# Side-chain swaps in a minibinder against an Oceanithermus antitoxin-like protein

The target is an antitoxin Xre-like helix-turn-helix domain-containing protein from Oceanithermus, and the sequence used may be just one domain of it. The binder is an 89-residue minibinder. Every structure and binding effect described here comes from computation, not measurement.

Target sequence: MPLAHTGVFGPAPILPLRNRKKDYDARAIAEVLGIPLSTLAPILGVDSSTLSRNSATPKIRKRAAELERILRMLEELYGDLDYAVAWLKTPSTRWSEEGSLSAIELMAKEPWGMKLVYQTVANLYRGEPET

Starting binder: STIIPVRLKSGEIIQVRVTHDQLYRAIRLIYNAVDDDDIDDYPEMRRMAEASRRILRKLERNEPLTEEDIRDANKLFSKFYPYIRPLLQ

Modelled complex:
Amino acid sequence: MPLAHTGVFGPAPILPLRNRKKDYDARAIAEVLGIPLSTLAPILGVDSSTLSRNSATPKIRKRAAELERILRMLEELYGDLDYAVAWLKTPSTRWSEEGSLSAIELMAKEPWGMKLVYQTVANLYRGEPET
Amino acid sequence: STIIPVRLKSGEIIQVRVTHDQLYRAIRLIYNAVDDDDIDDYPEMRRMAEASRRILRKLERNEPLTEEDIRDANKLFSKFYPYIRPLLQ
């Protein structure tokens, strides 16, 4: 096994977002983010009862994967998962004119929130203004 | 350059001067945010995605924007101003 593939590092570190069966686990994600399931549910595009009963839907998997990519980029940028989470929870004029919303709150509030946060983080991570 | 009026949450209207490239990047950011497979649940997102796509297509082809296109850009910029502001200077 090469420690470094040509131009690519080895597998990305596994974030603690999954259960032992490697499925996304809503409780694990909520714990990492330090938010209740009632806040996580709209971020993943479902209501709280649906999230409690069935976290395996294609929509949930798609949005959890996007959230994981956001966390990986932030962790790699800042070197620390706790800092990555703090970044997502810090209110900023990036997310609202008055600076009252964090990225987490934007993602919970607006259907376009996760894609906006993803684009912002991807631009910071790669230094590219377009996505 | 083009001037896009933007209504802030305060109600203030500002005039934002944009180059062709700045306009393209701002509308691209908006389009990427609102173009989602699940947009049937959000008619407003569908309308925004359609307007964004139309404007982007014209910019890519160096076609002139109509008055309708400018009004749509005004609405998009007003709604997404915090997110596009870094692209505008």
């Amino acid at each position: 096994m090469p420690l470094a593939h040509t131009g690519v590092f080895g597998p990305a570190p596994i974030l603690p977002l999954r259960n032992r069966k490697k499925d996304y686990d809503a409780r694990a994600i909520a714990e990492v983010l330090g938010i209740p399931l009632s806040t996580l549910a709209p971020i993943l595009g479902v209501d709280s009862s649906t999230l409690s009963r069935n976290s395996a839907t294609p929509k949930i998997r798609k949005r959890a994967a996007e959230l994981e990519r956001i966390l990986r980029m932030l962790e790699e940028l800042y070197g620390d998962l706790d800092y990555a989470v703090a970044w997502l929870k810090t209110p900023s004029t990036r997310w609202s004119e008055e600076g009252s919303l964090s990225a987490i709150e934007l993602m919970a509030k607006e259907p376009w929130g996760m894609k906006l946060v993803y684009q912002t983080v991807a631009n910071l991570y790669r230094g590219e203004p377009e996505t | 350059s083009t001037i896009i009026p933007v209504r802030l949450k305060s109600g203030e209207i500002i005039q934002v001067r944009v180059t062709h490239d700045q306009l393209y990047r701002a509308i691209r950011l908006i389009y990427n945010a609102v173009d989602d497979d699940d947009i049937d649940d959000y008619p407003e997102m569908r309308r925004m995605a359609e307007a964004s796509r139309r404007i982007l297509r014209k910019l890519e082809r160096n076609e002139p924007l109509t008055e309708e296109d400018i009004r749509d850009a005004n609405k998009l910029f007003s709604k997404f101003y915090p997110y596009i502001r870094p692209l505008l200077q």

The target site has a nonpolar patch formed by W95, L106, P111, W112 and L116. Around it lie the basic K59, K62, R63 and K115, the polar Q119, and a loop from T93 to E98 that ends in glutamates. Each trial makes one or more swaps in the template, the best design up to that point, and is judged against it.

## Trial 1: P82→Y

Binder P82, in helix 3, rests against target S96 and E97. With tyrosine there, computed binding is essentially unchanged, and the template stays. Y82 spreads along the target loop and hydrogen bonds to the backbone of T93 and S96, but binder L8, K9 and A33 lose contacts. The gains and losses may cancel.

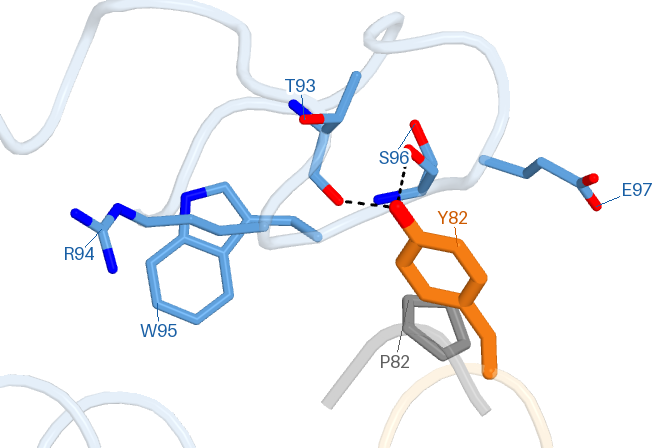
P82→Y beside target residues T93 to E97, with the old side chain gray, the new one orange and the target blue. Dashes in these pictures mark polar contacts in a single prediction; only those that persist from model to model count as bonds in the text.

## Trial 2: D35→P and F80→V

Binder D35 is a loop residue without a lasting target contact, while F80, in helix 3, lies on target W112 and L116. The pair is predicted to weaken binding sharply and is dropped. The variant cannot be placed reliably on the target. Valine may leave the nonpolar patch underfilled, or proline may distort the loop.

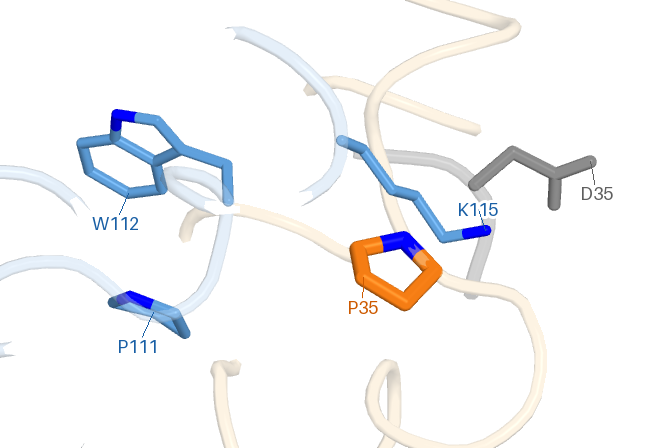
D35→P near target P111, W112 and K115, with the variant laid onto the earlier pose.

## Trial 3: E44→D and Y83→F

Binder E44, in helix 2, makes no regular contact. Y83, in helix 3, sits among target R94, W95, L106 and L116 and hydrogen bonds to the W95 backbone. Computed binding goes up, and both swaps enter the template.

F83 gives up the hydrogen bond but adds target W112 to its neighbors, and binder D38 now meets target K59. D44 stays out of contact. A ring without a hydroxyl plausibly suits this greasy pocket, though this trial cannot separate the swaps.

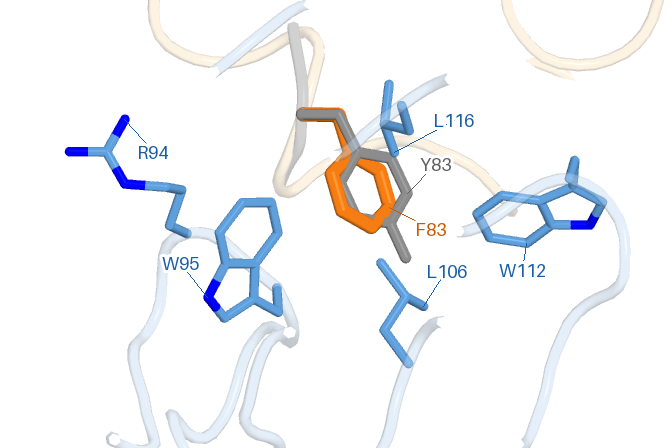
Y83→F among target R94, W95, L106, W112 and L116.

## Trial 4: K9→S

Binder K9, in a loop, hydrogen bonds to target E97 through the backbone, and its positive charge lies near target K109. Serine is predicted to strengthen binding and is carried forward.

S9 keeps the backbone bond and adds hydrogen bonds to target E97 and E98. Binder Y81 also reaches E97, although binder D37 loses its salt bridge to target K62. The likely benefit is a short hydroxyl that pairs with the glutamates, together with relief from lysine facing lysine.

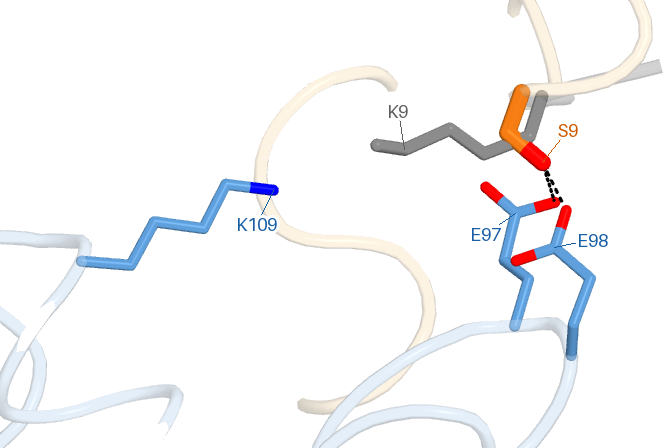
K9→S with target E97, E98 and K109.

## Trial 5: D35→E and M45→L

In this template, binder D35 has a backbone hydrogen bond to target K115, and M45, in helix 2, covers target P111 and W112. Computed binding goes down, so neither swap is kept. L45 holds the same partners, but E35 only grazes K115. The lost bond may matter, or branched leucine may fit less well than flexible methionine.

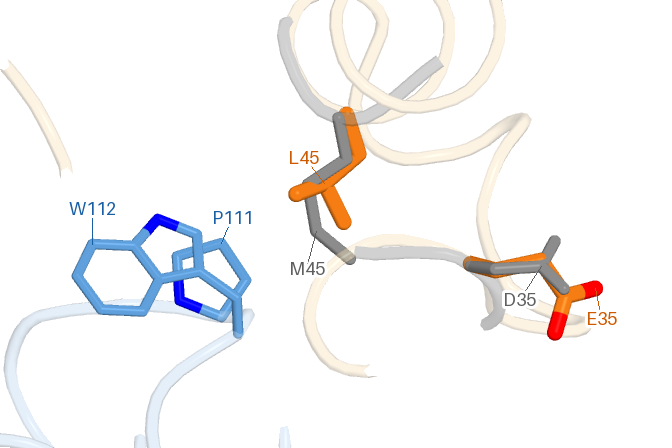
M45→L and D35→E, with target P111 and W112.

## Trial 6: N32→Q

Binder N32, in helix 1, just brushes target K115 and Q119. Lengthening it to glutamine is predicted to weaken binding, and the swap is discarded. Q32 is equally marginal, and binder L29 loses its backbone hydrogen bond to target Q119. The longer amide appears to gain nothing, but the contacts explain little beyond that.

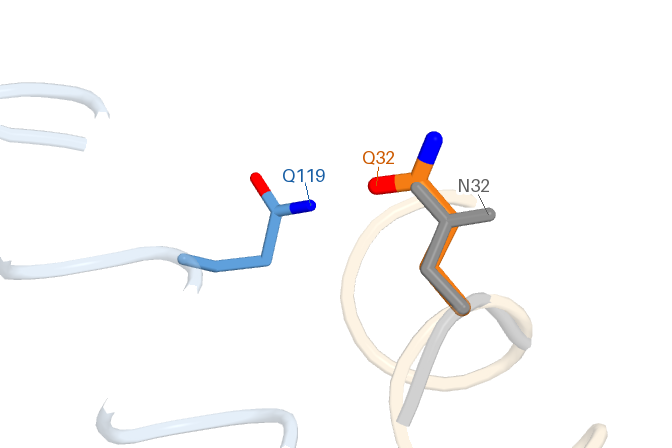
N32→Q beside target Q119.

## Trial 7: V34→A and R85→L

Binder V34, in helix 1, touches target W112, and R85, in helix 3, hydrogen bonds to the backbone of target T93. A large fall in computed binding follows, leaving the template as it was. Neither new residue holds a contact, and binder Y81 leaves target E97. Alanine is probably too short, and leucine has no side-chain donor, so either could be costly.

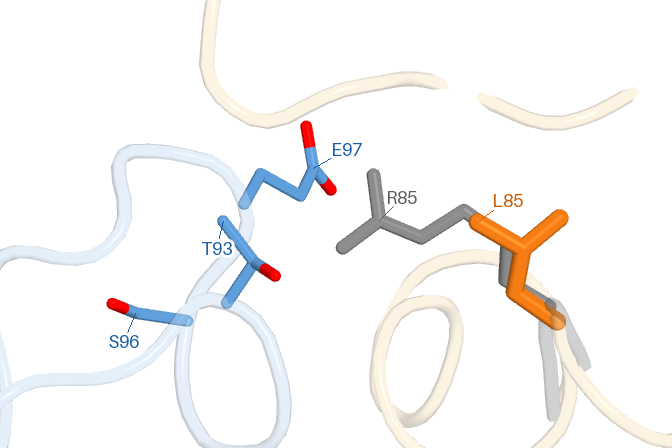
R85→L near target T93, S96 and E97.

## Trial 8: N32→Y and D36→G

Binder N32 is at the fringe of target K115 and Q119, while the loop residue D36 forms salt bridges with target K62 and K115. Together the swaps are predicted to strengthen binding, and this design becomes the template.

Y32 lies against K115 and makes a backbone hydrogen bond to it. G36 hardly reaches the target, but binder D37 regains its bridge to K62. Binder L29 again loses its bond to target Q119, so that bond seems dispensable. The ring may cradle the lysine's hydrocarbon stem while glycine lets the loop adjust, though neither can be credited alone.

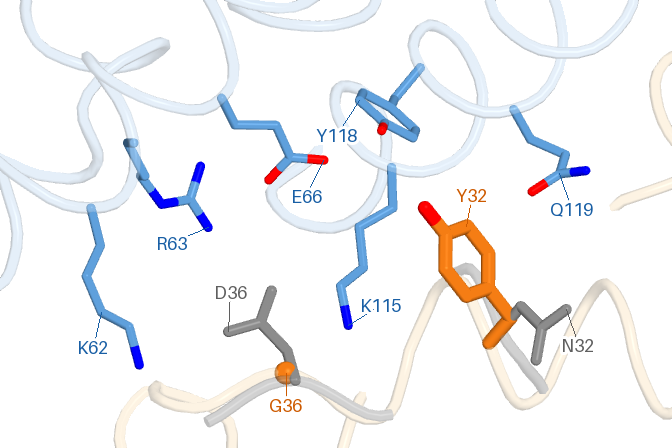
N32→Y and D36→G with target K62, R63, E66, K115, Y118 and Q119.

## Trial 9: Y32→M and F80→L

Binder Y32 engages target K115, and F80 covers target W112 and L116. Replacing both rings sends computed binding steeply down, and the variant is set aside. M32 only skims K115 and Q119. L80 keeps its partners, but binder L29, D38 and F83 each lose contact with part of the site. Aliphatic chains may not reproduce the broad faces of these rings.

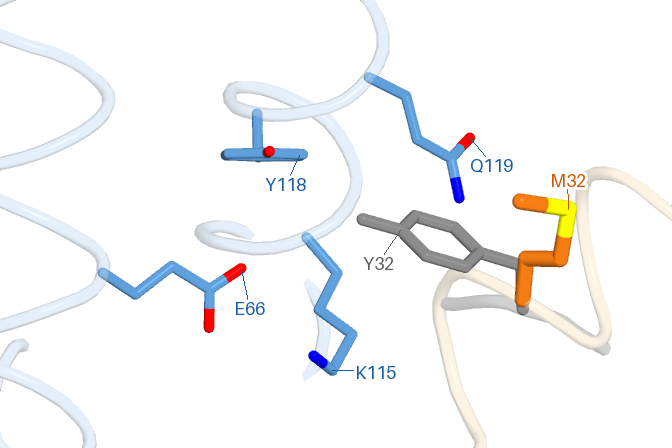
Y32→M near target E66, K115, Y118 and Q119.

## Trial 10: L8→F and F83→Y

Binder L8, in strand 1, leans on target E97, and F83 fills the pocket of target W95, L106, W112 and L116. The combination is predicted to weaken binding greatly and is not kept. Y83 recovers the hydrogen bond to W95, and F8 still touches E97, but binder S9 and Y81 lose their hold on that glutamate. Either added bulk could have shifted the fit.

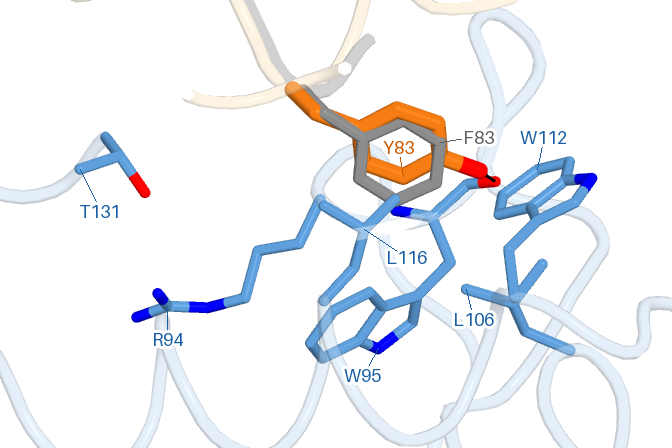
F83→Y among target R94, W95, L106, W112, L116 and T131.

## Trial 11: A33→V and Y42→E

Binder A33, in helix 1, meets target L116, and the loop residue Y42 lies on target P111. Computed binding drops far, so the template stands.

V33 reaches target W112 as well as L116, but binder L29 and V34 lose their contacts with that patch. E42 leaves P111, and binder D38 ends up near the like-charged target E66. Valine may crowd the helix, and glutamate is a poor substitute for a ring against proline.

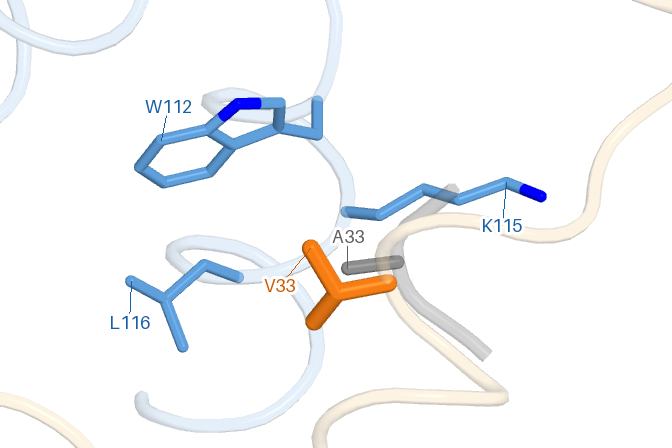
A33→V with target W112, K115 and L116.

## Trial 12: F83→Y

Binder F83 sits between target W95, L106, W112 and L116. Adding just the hydroxyl is predicted to weaken binding severely, and phenylalanine stays.

Y83 keeps those neighbors, touches target R94 and bonds to the W95 backbone, while binder Y81 loses target E97. That hydrogen bond probably fails to repay the cost of fitting a polar group into the pocket. This isolated swap suggests that position 83 drove the gain in trial 3 and could account for the loss in trial 10.

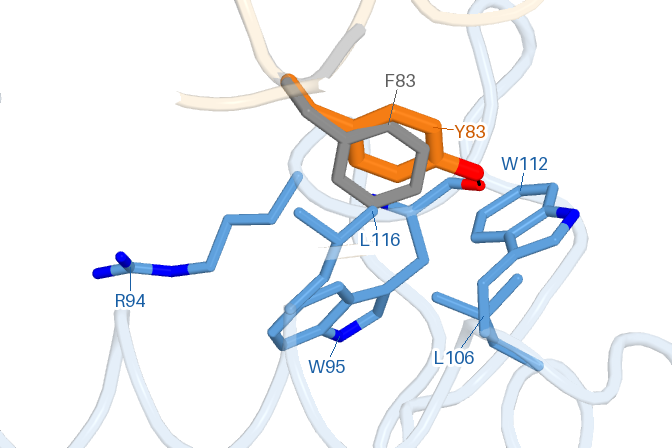
F83→Y with target R94, W95, L106, W112 and L116.

## Trial 13: A33→F and P86→S

Binder A33 touches target L116, and P86, in helix 3, touches target T131. The result is a large decline in computed binding, and both swaps are dropped. F33 reaches target K115 and L116, but binder L29 and F80 lose L116, and F83 loses target L106. S86 scarcely meets T131. As with valine, a larger residue at 33 may displace its neighbors, although serine could share the blame.

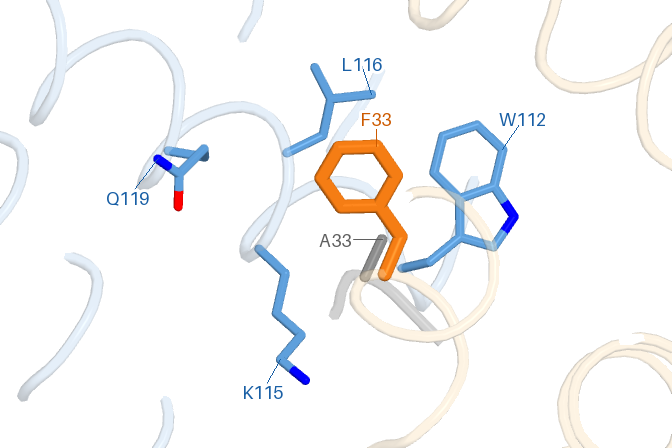
A33→F near target W112, K115, L116 and Q119.

## Trial 14: L29→K and Y32→N

In helix 1, binder L29 contacts target L116 and Q119, and Y32 lies along target K115. These swaps are predicted to weaken binding and are not adopted. K29 retains only L116, N32 makes glancing contacts, and binder D35 loses its backbone bond to K115. A looser hold on that lysine is a plausible cause, as is a new charge beside L116.

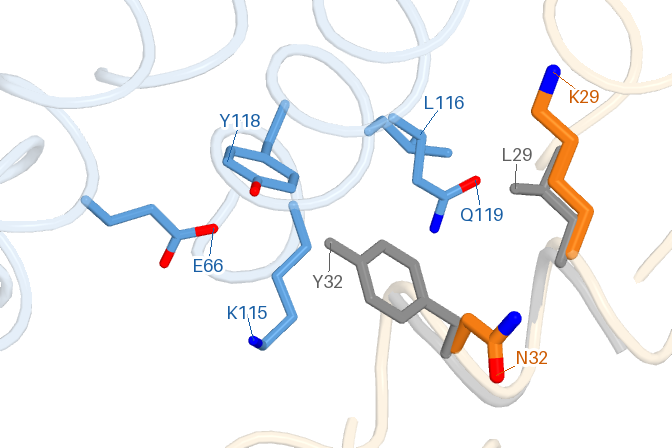
L29→K and Y32→N with target E66, K115, L116, Y118 and Q119.

## Trial 15: L8→F and Y81→P

Binder L8 and Y81, the latter in helix 3, both touch target E97. Computed binding goes down sharply, and the template is retained. F8 is nearly out of reach of E97. P81 turns up in the nonpolar pocket, while binder F83 loses target L106 and W112, and K79 loses W112. Proline lacks a backbone NH and may have reshaped the helix, displacing F83.

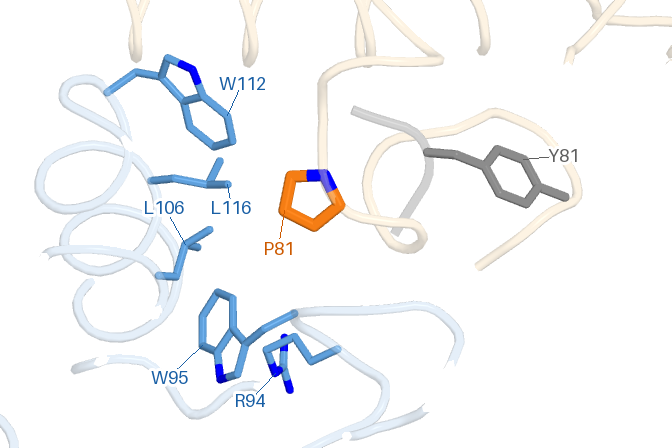
Y81→P with target R94, W95, L106, W112 and L116, the old binder laid onto the new pose.

## Trial 16: L29→I and A33→Q

Binder L29 and A33 both meet target L116 from helix 1, and L29 also reaches target Q119. The pair is predicted to weaken binding by a wide margin and is discarded. No dependable arrangement of the complex emerges, so contacts offer no explanation. Crowding at 33 would fit the valine and phenylalanine variants, but isoleucine's branching may also interfere.

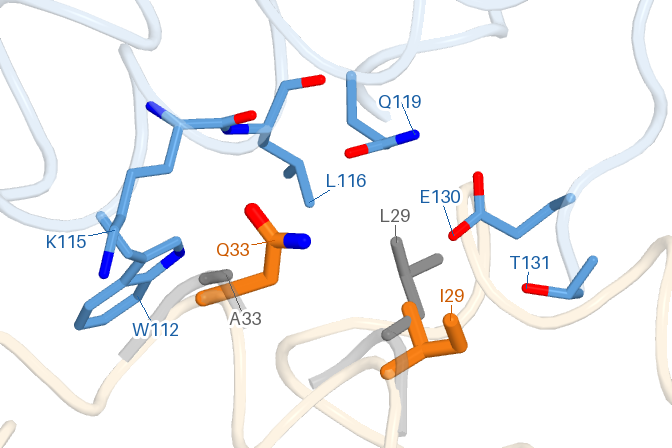
A33→Q and L29→I near target W112, K115, L116, Q119, E130 and T131.

## Trial 17: S9→N and F80→L

Binder S9 hydrogen bonds to target E97 and E98, and F80 spans target W112 and L116. Computed binding falls a long way, and neither swap is carried forward. N9 keeps E97 but loses E98, and L80 keeps W112 but loses L116. Binder K79 and Y81 also disengage. Each replacement seems to do only part of the original's job.

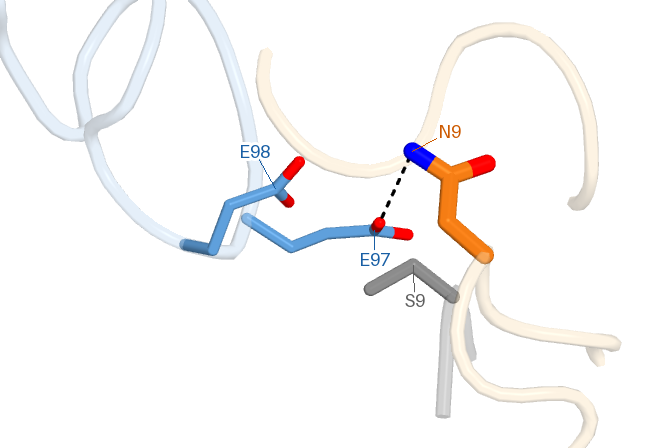
S9→N with target E97 and E98.

## Trial 18: S52→A

Binder S52, in helix 2, has no persistent contact with the target. Alanine leaves computed binding about level, so the template is unchanged. A52 is also away from the interface, which probably explains the tolerance. Elsewhere, binder Y42 gains a hydrogen bond to target K59, and P86 loses target T131.

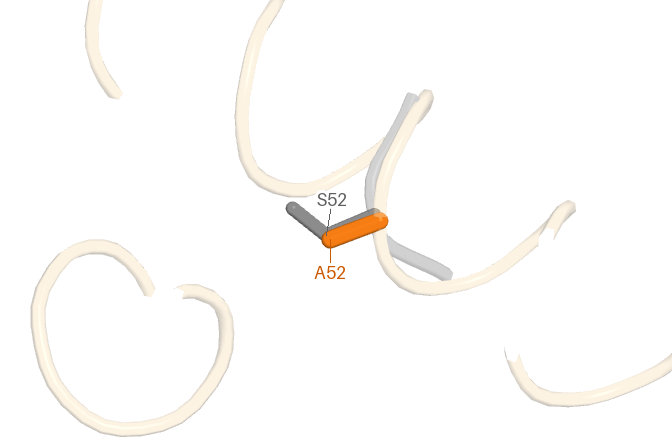
S52→A, with no target residue close enough to be drawn.

## The final design

The best design overall is the one from trial 8, carrying K9→S, N32→Y, D36→G, E44→D and Y83→F. It is predicted to bind far more strongly than the starting binder, and its interface is modelled with confidence.

Final binder: STIIPVRLSSGEIIQVRVTHDQLYRAIRLIYYAVDGDDIDDYPDMRRMAEASRRILRKLERNEPLTEEDIRDANKLFSKFYPFIRPLLQ

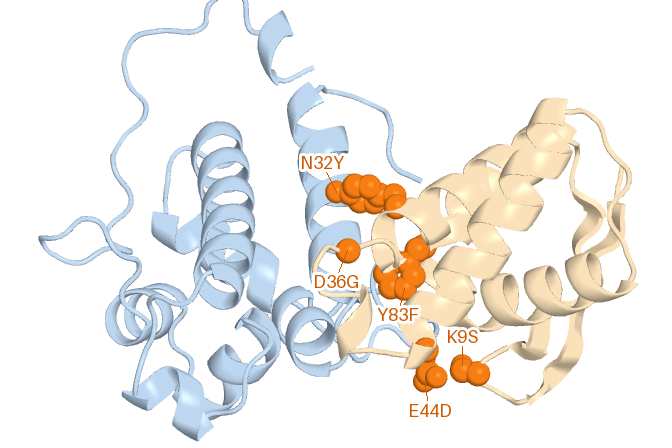
The final complex, with the target pale blue, the binder pale orange and side chains that differ from the start as orange spheres.

## What the predictions favor

At the center, the predictions favor nonpolar cover for target W95, L106, P111, W112 and L116. Binder position 83 prefers phenylalanine to tyrosine, even at the price of a hydrogen bond. F80, L29, A33, V34, Y42 and M45 complete the cover. Every variant that shrinks F80 or enlarges A33 has much lower computed binding, though each carries a second swap.

At the rim, a small hydroxyl at binder position 9 suits target E97 and E98 and keeps positive charge away from target K109. Tyrosine at 32, introduced with glycine at 36, suits target K115. Acidic binder residues D37, D38 and D41 pair with target K59, K62 and R63, and binder R85 donates a hydrogen bond to the backbone of target T93.

The changes to avoid are a hydroxyl at 83, glutamine at 32 and, on evidence from paired swaps, bulk at 8 or 33, a smaller residue at 80, and proline at 35 or 81. A new contact appears to help only if the surrounding residues still fit.